Recognition of a DUF4254 domain-containing protein by an antibody Fv

The target is a DUF4254 domain-containing protein, and the sequence used here may represent a single domain of it.

Target sequence: MNPTNATSGNDELEAAVSHLWREYEQAPFPAGLRGAERADIDLVLLDADIAGCVSTWLSRGGSLDDWRRGVLHRRITDLDRILPVLGAMDDAPYWQRLHRLSCLVSGVDPRPTK

The site is largely helical and mixes nonpolar side chains with aspartates and arginines. Facing it is an antibody Fv, a pair of heavy and light variable domains.

Starting design: VH: QVQLQESGPGLVKPSETLSLTCTVSGFSIRNYEWHWVRQAPGKGLEWLGVINVSIGPYYNTPFTSRLTISVDTSKNQFSLKLSSVTAADTAVYYCARMSLLGEDHWGQGTLVTVSS VL: EIVLTQSPDFQSVTPKEKVTITCRASQSISNHLHWYQQKPDQSPKLLIKHASQSVSGIPSRFSGSGSGTDFTLTINSLEAEDAATYYCQQTFDTPYTFGQGTKLEIK

Backbone model:
């Protein structure tokens, strides 16, 4: 549902994040990547940190504390570094969805990494 | 296998600065958040603060004027300095990486006694 | 700052009994409440994360429940090795805080 120019965009953002979050929860972590690193980033930790920030954002009604906001911004940078180096067996859609979630929650424009 | 180990003097004189270092192995200190917690003898756990390399430190309110937490990425270490100590600062000091994937990692703790 | 108040401060218990420890937060913290066990001369050990989620390597007799402001740690059949002090901790907002602790002793 799209808000009018005069209504809160926050309700639509929460709905979009919630929808994508349900898709994230239903997607299994790529089993071949447990214990793996890309660009010196531990992928399980990257996944967990972003999931923790997104779930907290939802539980707070669309906000993060200053500390988690900083964590999320760092992890978006980490995602930007790993996305170009993912191989064919690394489940790129899993990480692209996580990237979209993190950008929506932080308010950062989700641009492709170069 | 992430390991954390506190080090520093076990005895500090009143009014001086308590200084501790936590050495991290098995994990890069540039990732995630690093905490200091203390526990006075027979008392509960007290969260002192946290540091992240990209964000800087955050200190618990009673300590904002006396506490400094810093990082040395070249040595994979983070440190605590607590100025103007009194007997009330006698405690076991823990460094920790908390609440990550159901895996916490704590140092063994080091007792620091503030005594004349 | 979010204050966590545990109850009771101290409990003397018999093996095989069911034990409950409560933690009340001064404001809603959703499920961002964690339980720690600390034995004498040891570092704290995570038992339960996010109110009710299990932690690998922790015996199944430990469970957690609650949301918002009221949380409970349950030990369903106490064993002698469970004599320890238990702390709740919130990570909803900085500064992170611990409850004052609950000491369990074996009778």
């Amino acid at each position: 549902m799209n808000p009018t120019n005069a209504t809160s965009g926050n309700d639509e953002l929460e709905a979009a994040v919630s929808h994508l979050w349900r898709e994230y929860e239903q997607a299994p972590f790529p089993a071949g990547l447990r214990g793996a690193e890309r660009a010196d980033i531990d992928l399980v930790l990257l996944d967990a940190d972003i999931a923790g920030c997104v779930s907290t954002w939802l539980s707070r009604g669309g906000s993060l504390d200053d500390w988690r906001r900083g964590v999320l911004h760092r992890r978006i940078t980490d995602l930007d570094r790993i996305l170009p180096v993912l191989g064919a067996m690394d489940d790129a859609p899993y990480w692209q969805r996580l990237h979209r979630l993190s950008c929506l929650v932080s308010g950062v424009d989700p641009r492709p990494t170069k | 296998q992430v390991q954390l180990q506190e080090s520093g003097p076990g005895l500090v004189k009143p009014s001086e600065t308590l200084s501790l270092t936590c050495t991290v192995s098995g994990f890069s200190i540039r990732n995630y958040e690093w905490h200091w917690v203390r526990q006075a003898p027979g008392k509960g756990l007290e969260w002192l603060g946290v540091i992240n390399v990209s964000i800087g430190p955050y200190y618990n309110t009673p300590f904002t004027s006396r506490l400094t937490i810093s990082v040395d990425t070249s040595k994979n270490q983070f440190s605590l300095k607590l100025s103007s100590v009194t007997a009330a600062d006698t405690a076991v000091y823990y460094c920790a990486r908390m609440s990550l994937l159901g895996e916490d990692h704590w140092g063994q703790g080091t007792l620091v006694t503030v005594s004349s | 700052e979010i204050v966590l108040t545990q109850s009771p401060d101290f409990q003397s218990v018999t093996p095989k009994e069911k034990v409950t420890i409560t933690c009340r937060a001064s404001q809603s913290i959703s499920n961002h409440l964690h339980w720690y066990q600390q034995k004498p001369d040891q570092s704290p050990k995570l038992l339960i994360k996010h109110a009710s989620q299990s932690v690998s390597g922790i015996p199944s007799r430990f469970s957690g429940s609650g949301s918002g402001t009221d949380f409970t740690l349950t030990i369903n059949s106490l064993e002698a090795e469970d004599a320890a002090t238990y702390y709740c901790q919130q990570t909803f907002d900085t500064p992170y805080t611990f409850g004052q602790g609950t000491k369990l002793e074996i009778k």

Binder residues carry H: or L: for the heavy or light chain, target residues have no prefix, and numbering is sequential along each chain. All structures and effects on binding described here are computed predictions, not laboratory measurements.

At the start, H:Glu33, H:Val50, H:Asn52, H:Ile55 and L:Thr94 gather around Trp67. Other heavy-chain residues rest against Leu45, Ala48 and Asp49, while the light chain meets Thr56, Ser59, Arg60 and Arg68. Each round edits the best design so far, called the reference, and is judged against it.

1. H:Glu33 to His and L:His32 to Phe together raise computed binding, and both enter the reference. H:His33 keeps the glutamate's packing against Trp67 and Val71, but hydrogen-bonds to Asp49 in place of Trp67. Removing a negative charge near that aspartate plausibly helps. L:Phe32 gives up hydrogen bonds to Thr56 and Ser59 and lies against both residues. Elsewhere, the L:Phe92 backbone gains a hydrogen bond to Arg60, and L:Thr94 leaves Trp67. Neither edit can be credited alone.

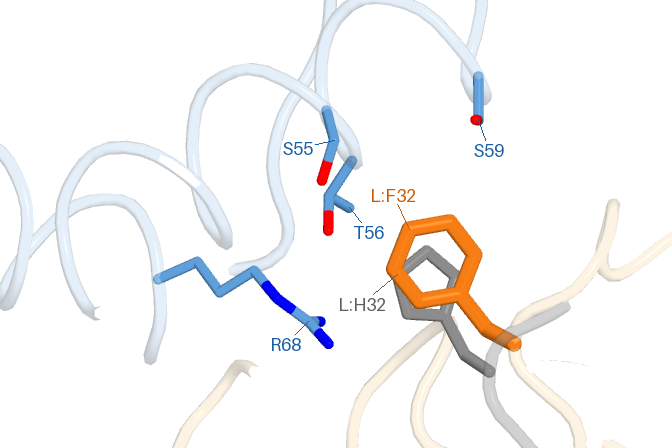
L:His32 to Phe beside Thr56, Ser59 and Arg68, with the old side chain gray, the new one orange and target residues blue. The close-ups each come from a single predicted structure, whose polar contacts are dashed; the description keeps to bonds found in a majority of the models.

2. With H:Tyr32 to Asn, the design is predicted to bind more tightly and becomes the reference. The tyrosine, in CDR-H1, leans on Leu45 before the edit, whereas asparagine only grazes it. L:Asp93 also settles against Asp65. The contacts do not readily explain the gain, though a smaller polar residue may let the loop sit more comfortably.

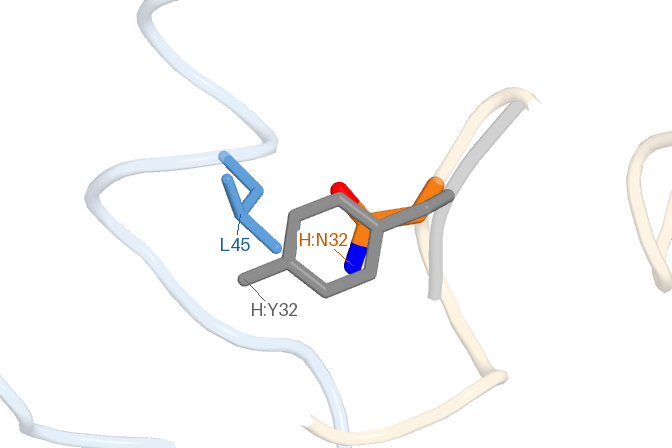
H:Tyr32 to Asn, shown with Leu45.

3. H:Leu100 to Ala, paired with L:Phe32 to Thr, sends computed binding sharply down. The CDR-H3 leucine rests on Asp49 and the CDR-L1 phenylalanine on Thr56 and Ser59, but neither replacement holds a lasting contact. L:Asp93 also loses its packing with Asp65. The shorter side chains probably cannot span the gap, and the reference stands.

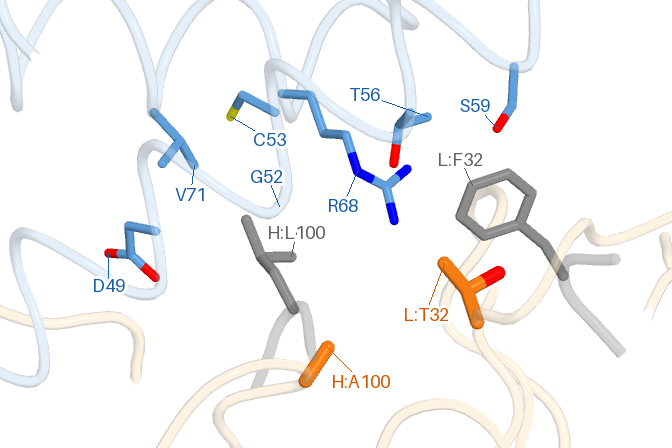
H:Leu100 to Ala and L:Phe32 to Thr, with Asp49, Thr56, Ser59 and Arg68.

4. After L:Phe32 to Asn and L:Phe92 to Lys, predicted affinity is much lower, so neither is kept. Asparagine merely brushes Thr56, Ser59 and Arg68. In CDR-L3, lysine preserves the backbone hydrogen bonds to Arg60 and Arg68 and still lies along Arg60, but brings a positive charge close to it. Lost packing, repulsion or both could be responsible.

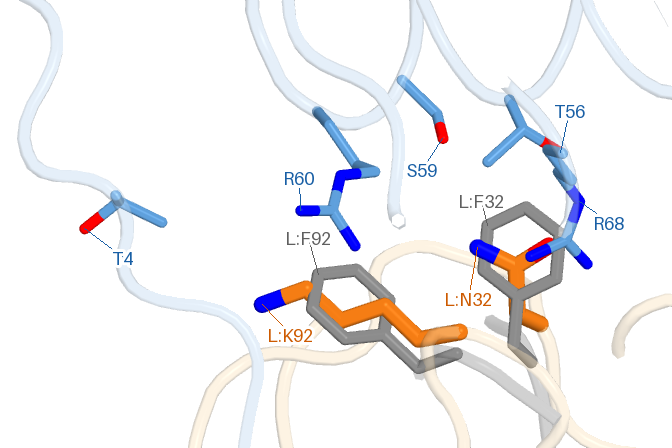
L:Phe32 to Asn and L:Phe92 to Lys, with Thr56, Ser59, Arg60 and Arg68.

5. The combination of H:Asn52 to Gln and L:Thr91 to Asp is predicted to be beneficial and is carried forward. Glutamine contacts Trp67, as asparagine does. L:Asp91 retains the backbone hydrogen bond to Arg68 and adds a salt bridge, which threonine cannot form. New packing also joins H:Ile55 to Arg74, H:Tyr58 to Asp66 and H:Leu100 to Arg68. The charge pair is an attractive explanation, but its effect is not separated from the glutamine's.

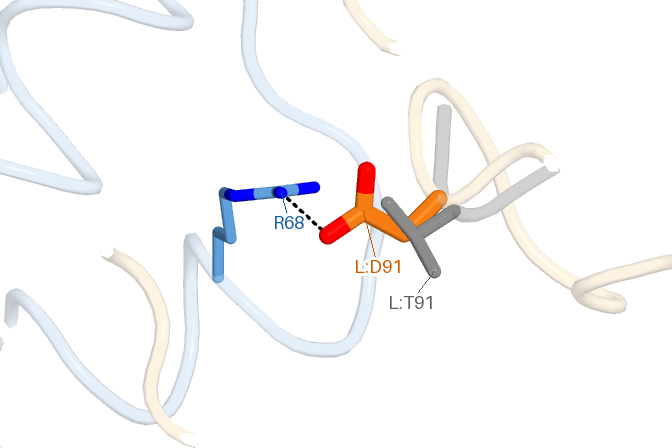
L:Thr91 to Asp, shown with Arg68.

6. L:Phe92 to Ser is predicted to be roughly neutral, and the reference keeps phenylalanine. Serine loses the ring's contact with Arg60 but maintains the backbone hydrogen bond to it, while L:Ser30 gains a hydrogen bond to the Ser59 backbone. Either the ring contributes little or the new bond offsets its loss.

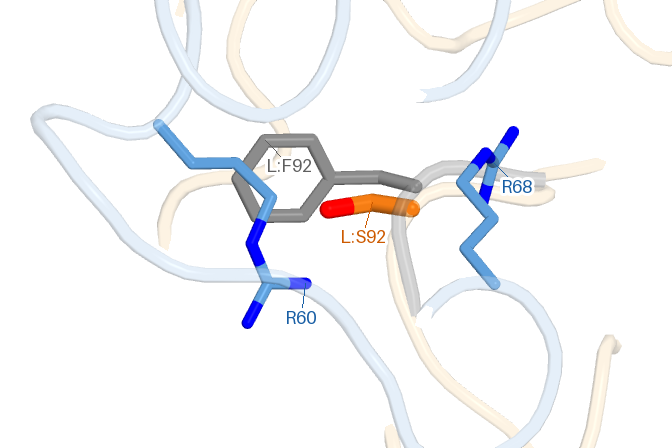
L:Phe92 to Ser, with Arg60 and Arg68.

7. L:Phe32 to Tyr with L:Phe92 to Lys gives a design predicted to bind far more weakly, and it is set aside. Tyrosine stays against Thr56 and hydrogen-bonds to its side chain and backbone, but no longer covers Ser59. Lysine adds a backbone hydrogen bond to Arg68 while again placing its charge beside Arg60. Since serine is tolerated here and both lysine designs fare badly, repulsion is a reasonable suspect, although lysine is never tested alone.

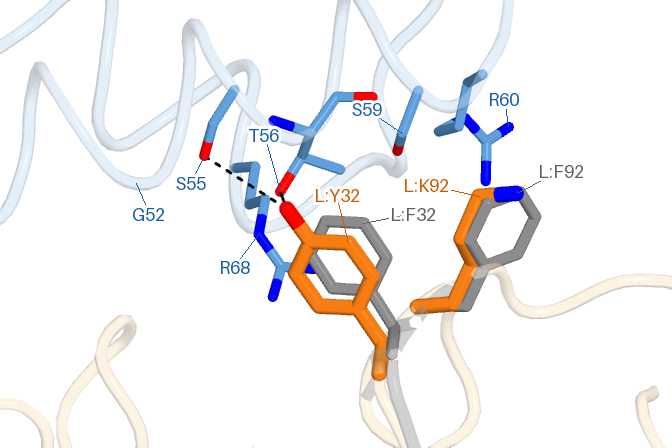
L:Phe32 to Tyr and L:Phe92 to Lys, with Thr56, Ser59, Arg60 and Arg68.

8. H:Leu100 to Pro lowers predicted affinity, and leucine stays. In the reference it lies against both Asp49 and Arg68, whereas proline makes no persistent contact. Charged residues have nonpolar stretches that a leucine can cover. Proline probably lacks the reach to do so and may also constrain the loop.

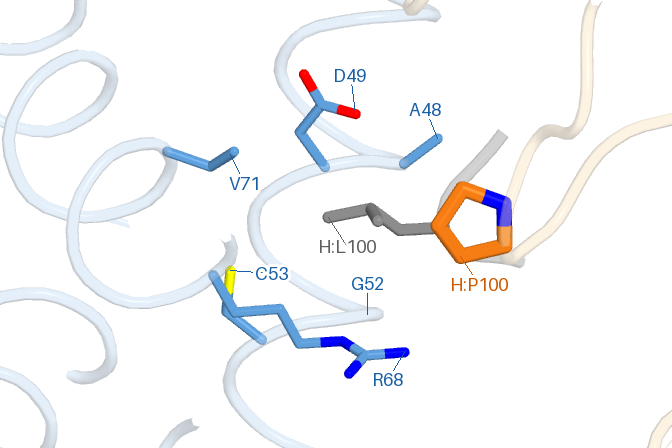
H:Leu100 to Pro, with Ala48, Asp49, Arg68 and Val71.

9. H:Arg30 to Ala leaves computed binding about the same and is not adopted. This CDR-H1 arginine only skims Glu37 and Asp40, and alanine has similarly faint contact with Leu45. Opposite charges so loosely associated appear to contribute little.

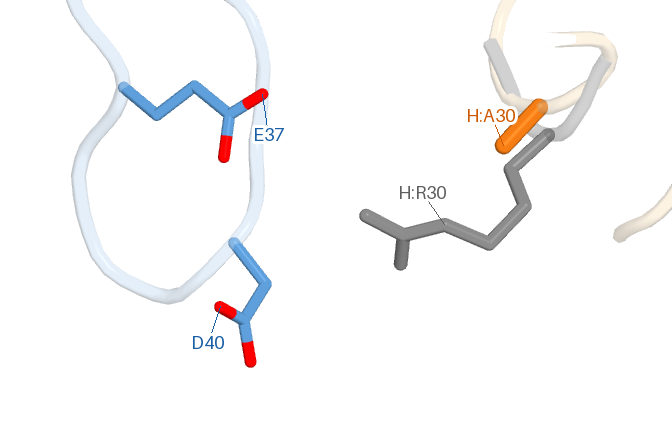
H:Arg30 to Ala, with Glu37 and Asp40.

10. H:Asn32 to Val is predicted to be deleterious, so asparagine remains. Both residues make only glancing contact with Leu45, which leaves the difference unexplained. Asparagine's advantage over both tyrosine and valine may reflect a preference of the loop for a small polar residue.

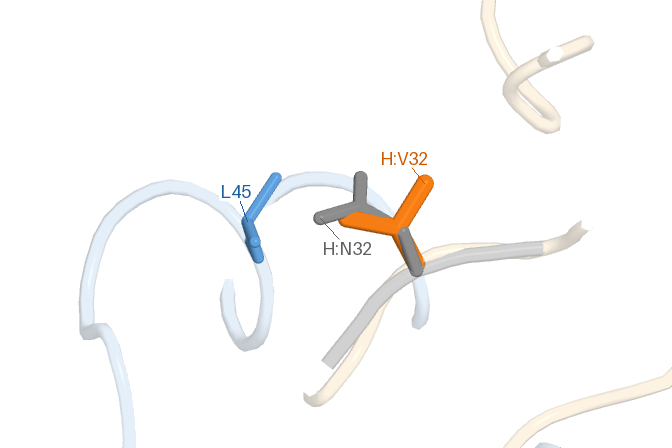
H:Asn32 to Val, shown with Leu45.

11. With H:His33 to Asp and H:Tyr58 to Asn, computed binding goes down steeply, and both edits are dropped. In the reference, histidine hydrogen-bonds to Asp49 and Trp67 and touches Val71, while tyrosine hydrogen-bonds to Asp66 and flanks Trp67. The edited Fv cannot be placed reliably on the target, so its contacts are unknown. An acid near Asp49 and the loss of rings around Trp67 are both plausible liabilities.

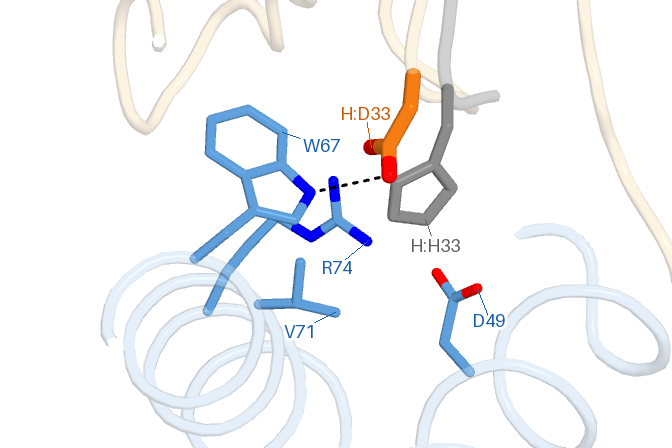
H:His33 to Asp, with Asp49, Trp67, Val71 and Arg74.

12. Combining H:Leu100 to Pro with L:Asp93 to Asn makes predicted affinity far lower, and the reference is unchanged. Proline again forfeits Asp49 and Arg68, and neighbouring H:Leu101 loses Ala51. Asparagine stays against Asp65 while removing a like-charge pairing, which might be expected to help. Yet the drop exceeds that for proline alone, suggesting that asparagine carries a cost in this setting.

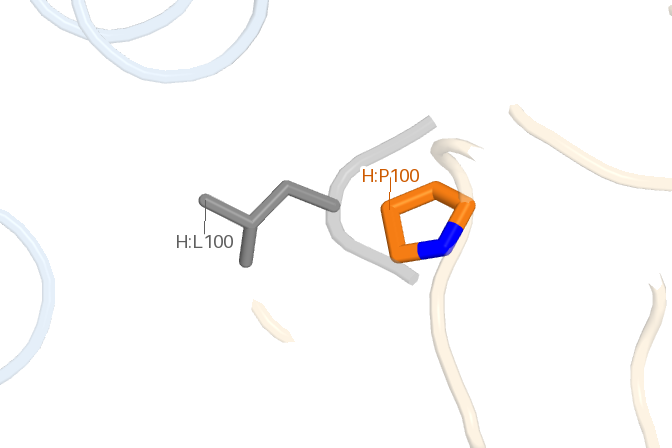
H:Leu100 to Pro, with the old binder laid onto the new pose and no target residue near enough to draw.

13. A design bearing H:Leu100 to Arg and L:Ser30 to Tyr is predicted to bind much more weakly and is discarded. Where serine scarcely reaches Ser59, tyrosine lies against Ser59 and Arg60 and hydrogen-bonds to the Arg60 backbone. Arginine, however, keeps none of the leucine's contacts, and H:Leu101 again parts from Ala51. The loss in CDR-H3 probably outweighs anything the tyrosine offers.

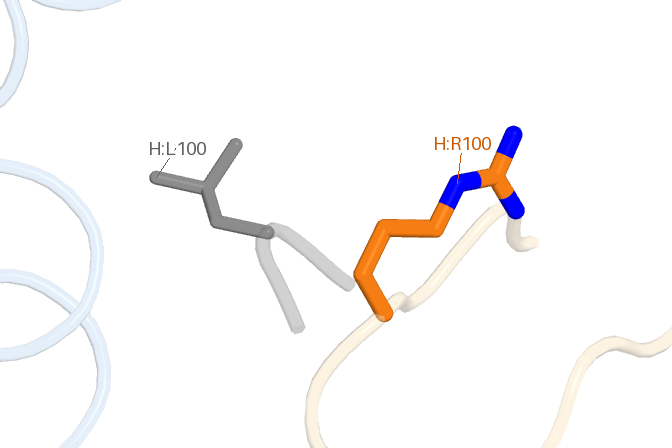
H:Leu100 to Arg, with the old binder superposed on the new pose and no target residue within drawing range.

14. H:Gly56 to Arg and L:Tyr96 to Phe are jointly predicted to be strongly deleterious, and neither is retained. Glycine sits at the fringe of Trp67, while arginine finds no stable partner. Lacking the hydroxyl, L:Phe96 loses the hydrogen bond to Asp65 and meets Trp67 instead. The H:His33 hydrogen bond to Trp67 and the H:Ser54 contact with Arg74 also disappear. New hydrogen bonds link the H:Arg30 and H:Val53 backbones to Arg74, and H:Asn31 to the Asp42 backbone. These scattered changes suggest a shifted fit, which either edit could cause.

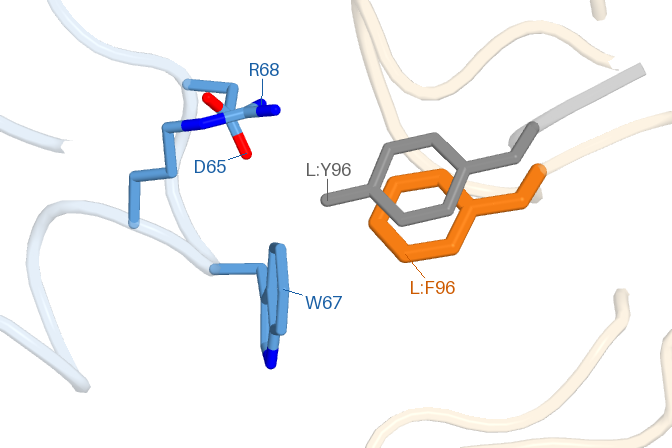
L:Tyr96 to Phe, with Asp65, Trp67 and Arg68.

15. H:Val50 to Tyr brings a large fall in computed binding, so valine is kept. This CDR-H2 valine sits directly against Trp67. The tyrosine variant yields no trustworthy arrangement of the complex, so crowding of the tryptophan by the larger ring remains an inference.

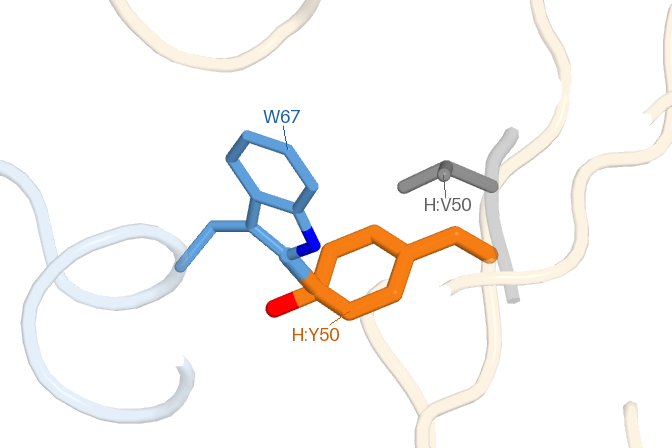
H:Val50 to Tyr, shown with Trp67.

The best design overall is the reference from round 5, carrying H:Tyr32 to Asn, H:Glu33 to His, H:Asn52 to Gln, L:His32 to Phe and L:Thr91 to Asp. Its predicted affinity is far higher than that of the starting design, and its interface is modelled with moderate confidence.

Final design: VH: QVQLQESGPGLVKPSETLSLTCTVSGFSIRNNHWHWVRQAPGKGLEWLGVIQVSIGPYYNTPFTSRLTISVDTSKNQFSLKLSSVTAADTAVYYCARMSLLGEDHWGQGTLVTVSS VL: EIVLTQSPDFQSVTPKEKVTITCRASQSISNFLHWYQQKPDQSPKLLIKHASQSVSGIPSRFSGSGSGTDFTLTINSLEAEDAATYYCQQDFDTPYTFGQGTKLEIK

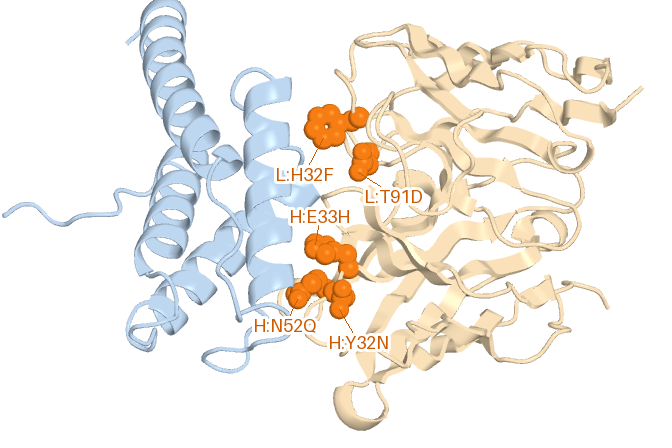
The whole final complex, with the target pale blue, the binder pale orange and side chains that differ from the start as orange spheres.

Against this target, the predictions favor a binder that surrounds Trp67 with a compact H:Val50 alongside H:His33, H:Gln52, H:Ile55 and H:Tyr58. The histidine and tyrosine combine ring packing with hydrogen bonds to Asp49 and Asp66, respectively. Arg68 is met by an acid at L:91 and a nonpolar side chain of leucine's reach at H:100. Phenylalanine at L:32 covers Thr56 and Ser59, and the L:Tyr96 hydroxyl engages Asp65. Single edits support valine at H:50, leucine at H:100 and the small polar asparagine at H:32, while the other preferences rest on paired edits or contacts alone.

The predictions tolerate alanine at H:30 and serine at L:92. They disfavor a bulky ring at H:50 and every design that replaces H:Leu100 or L:Phe32. With less certainty, they warn against a positive charge at L:92 beside Arg60 or a negative one at H:33 beside Asp49. On the whole, they favor preserving the central packing over adding hydrogen bonds around it.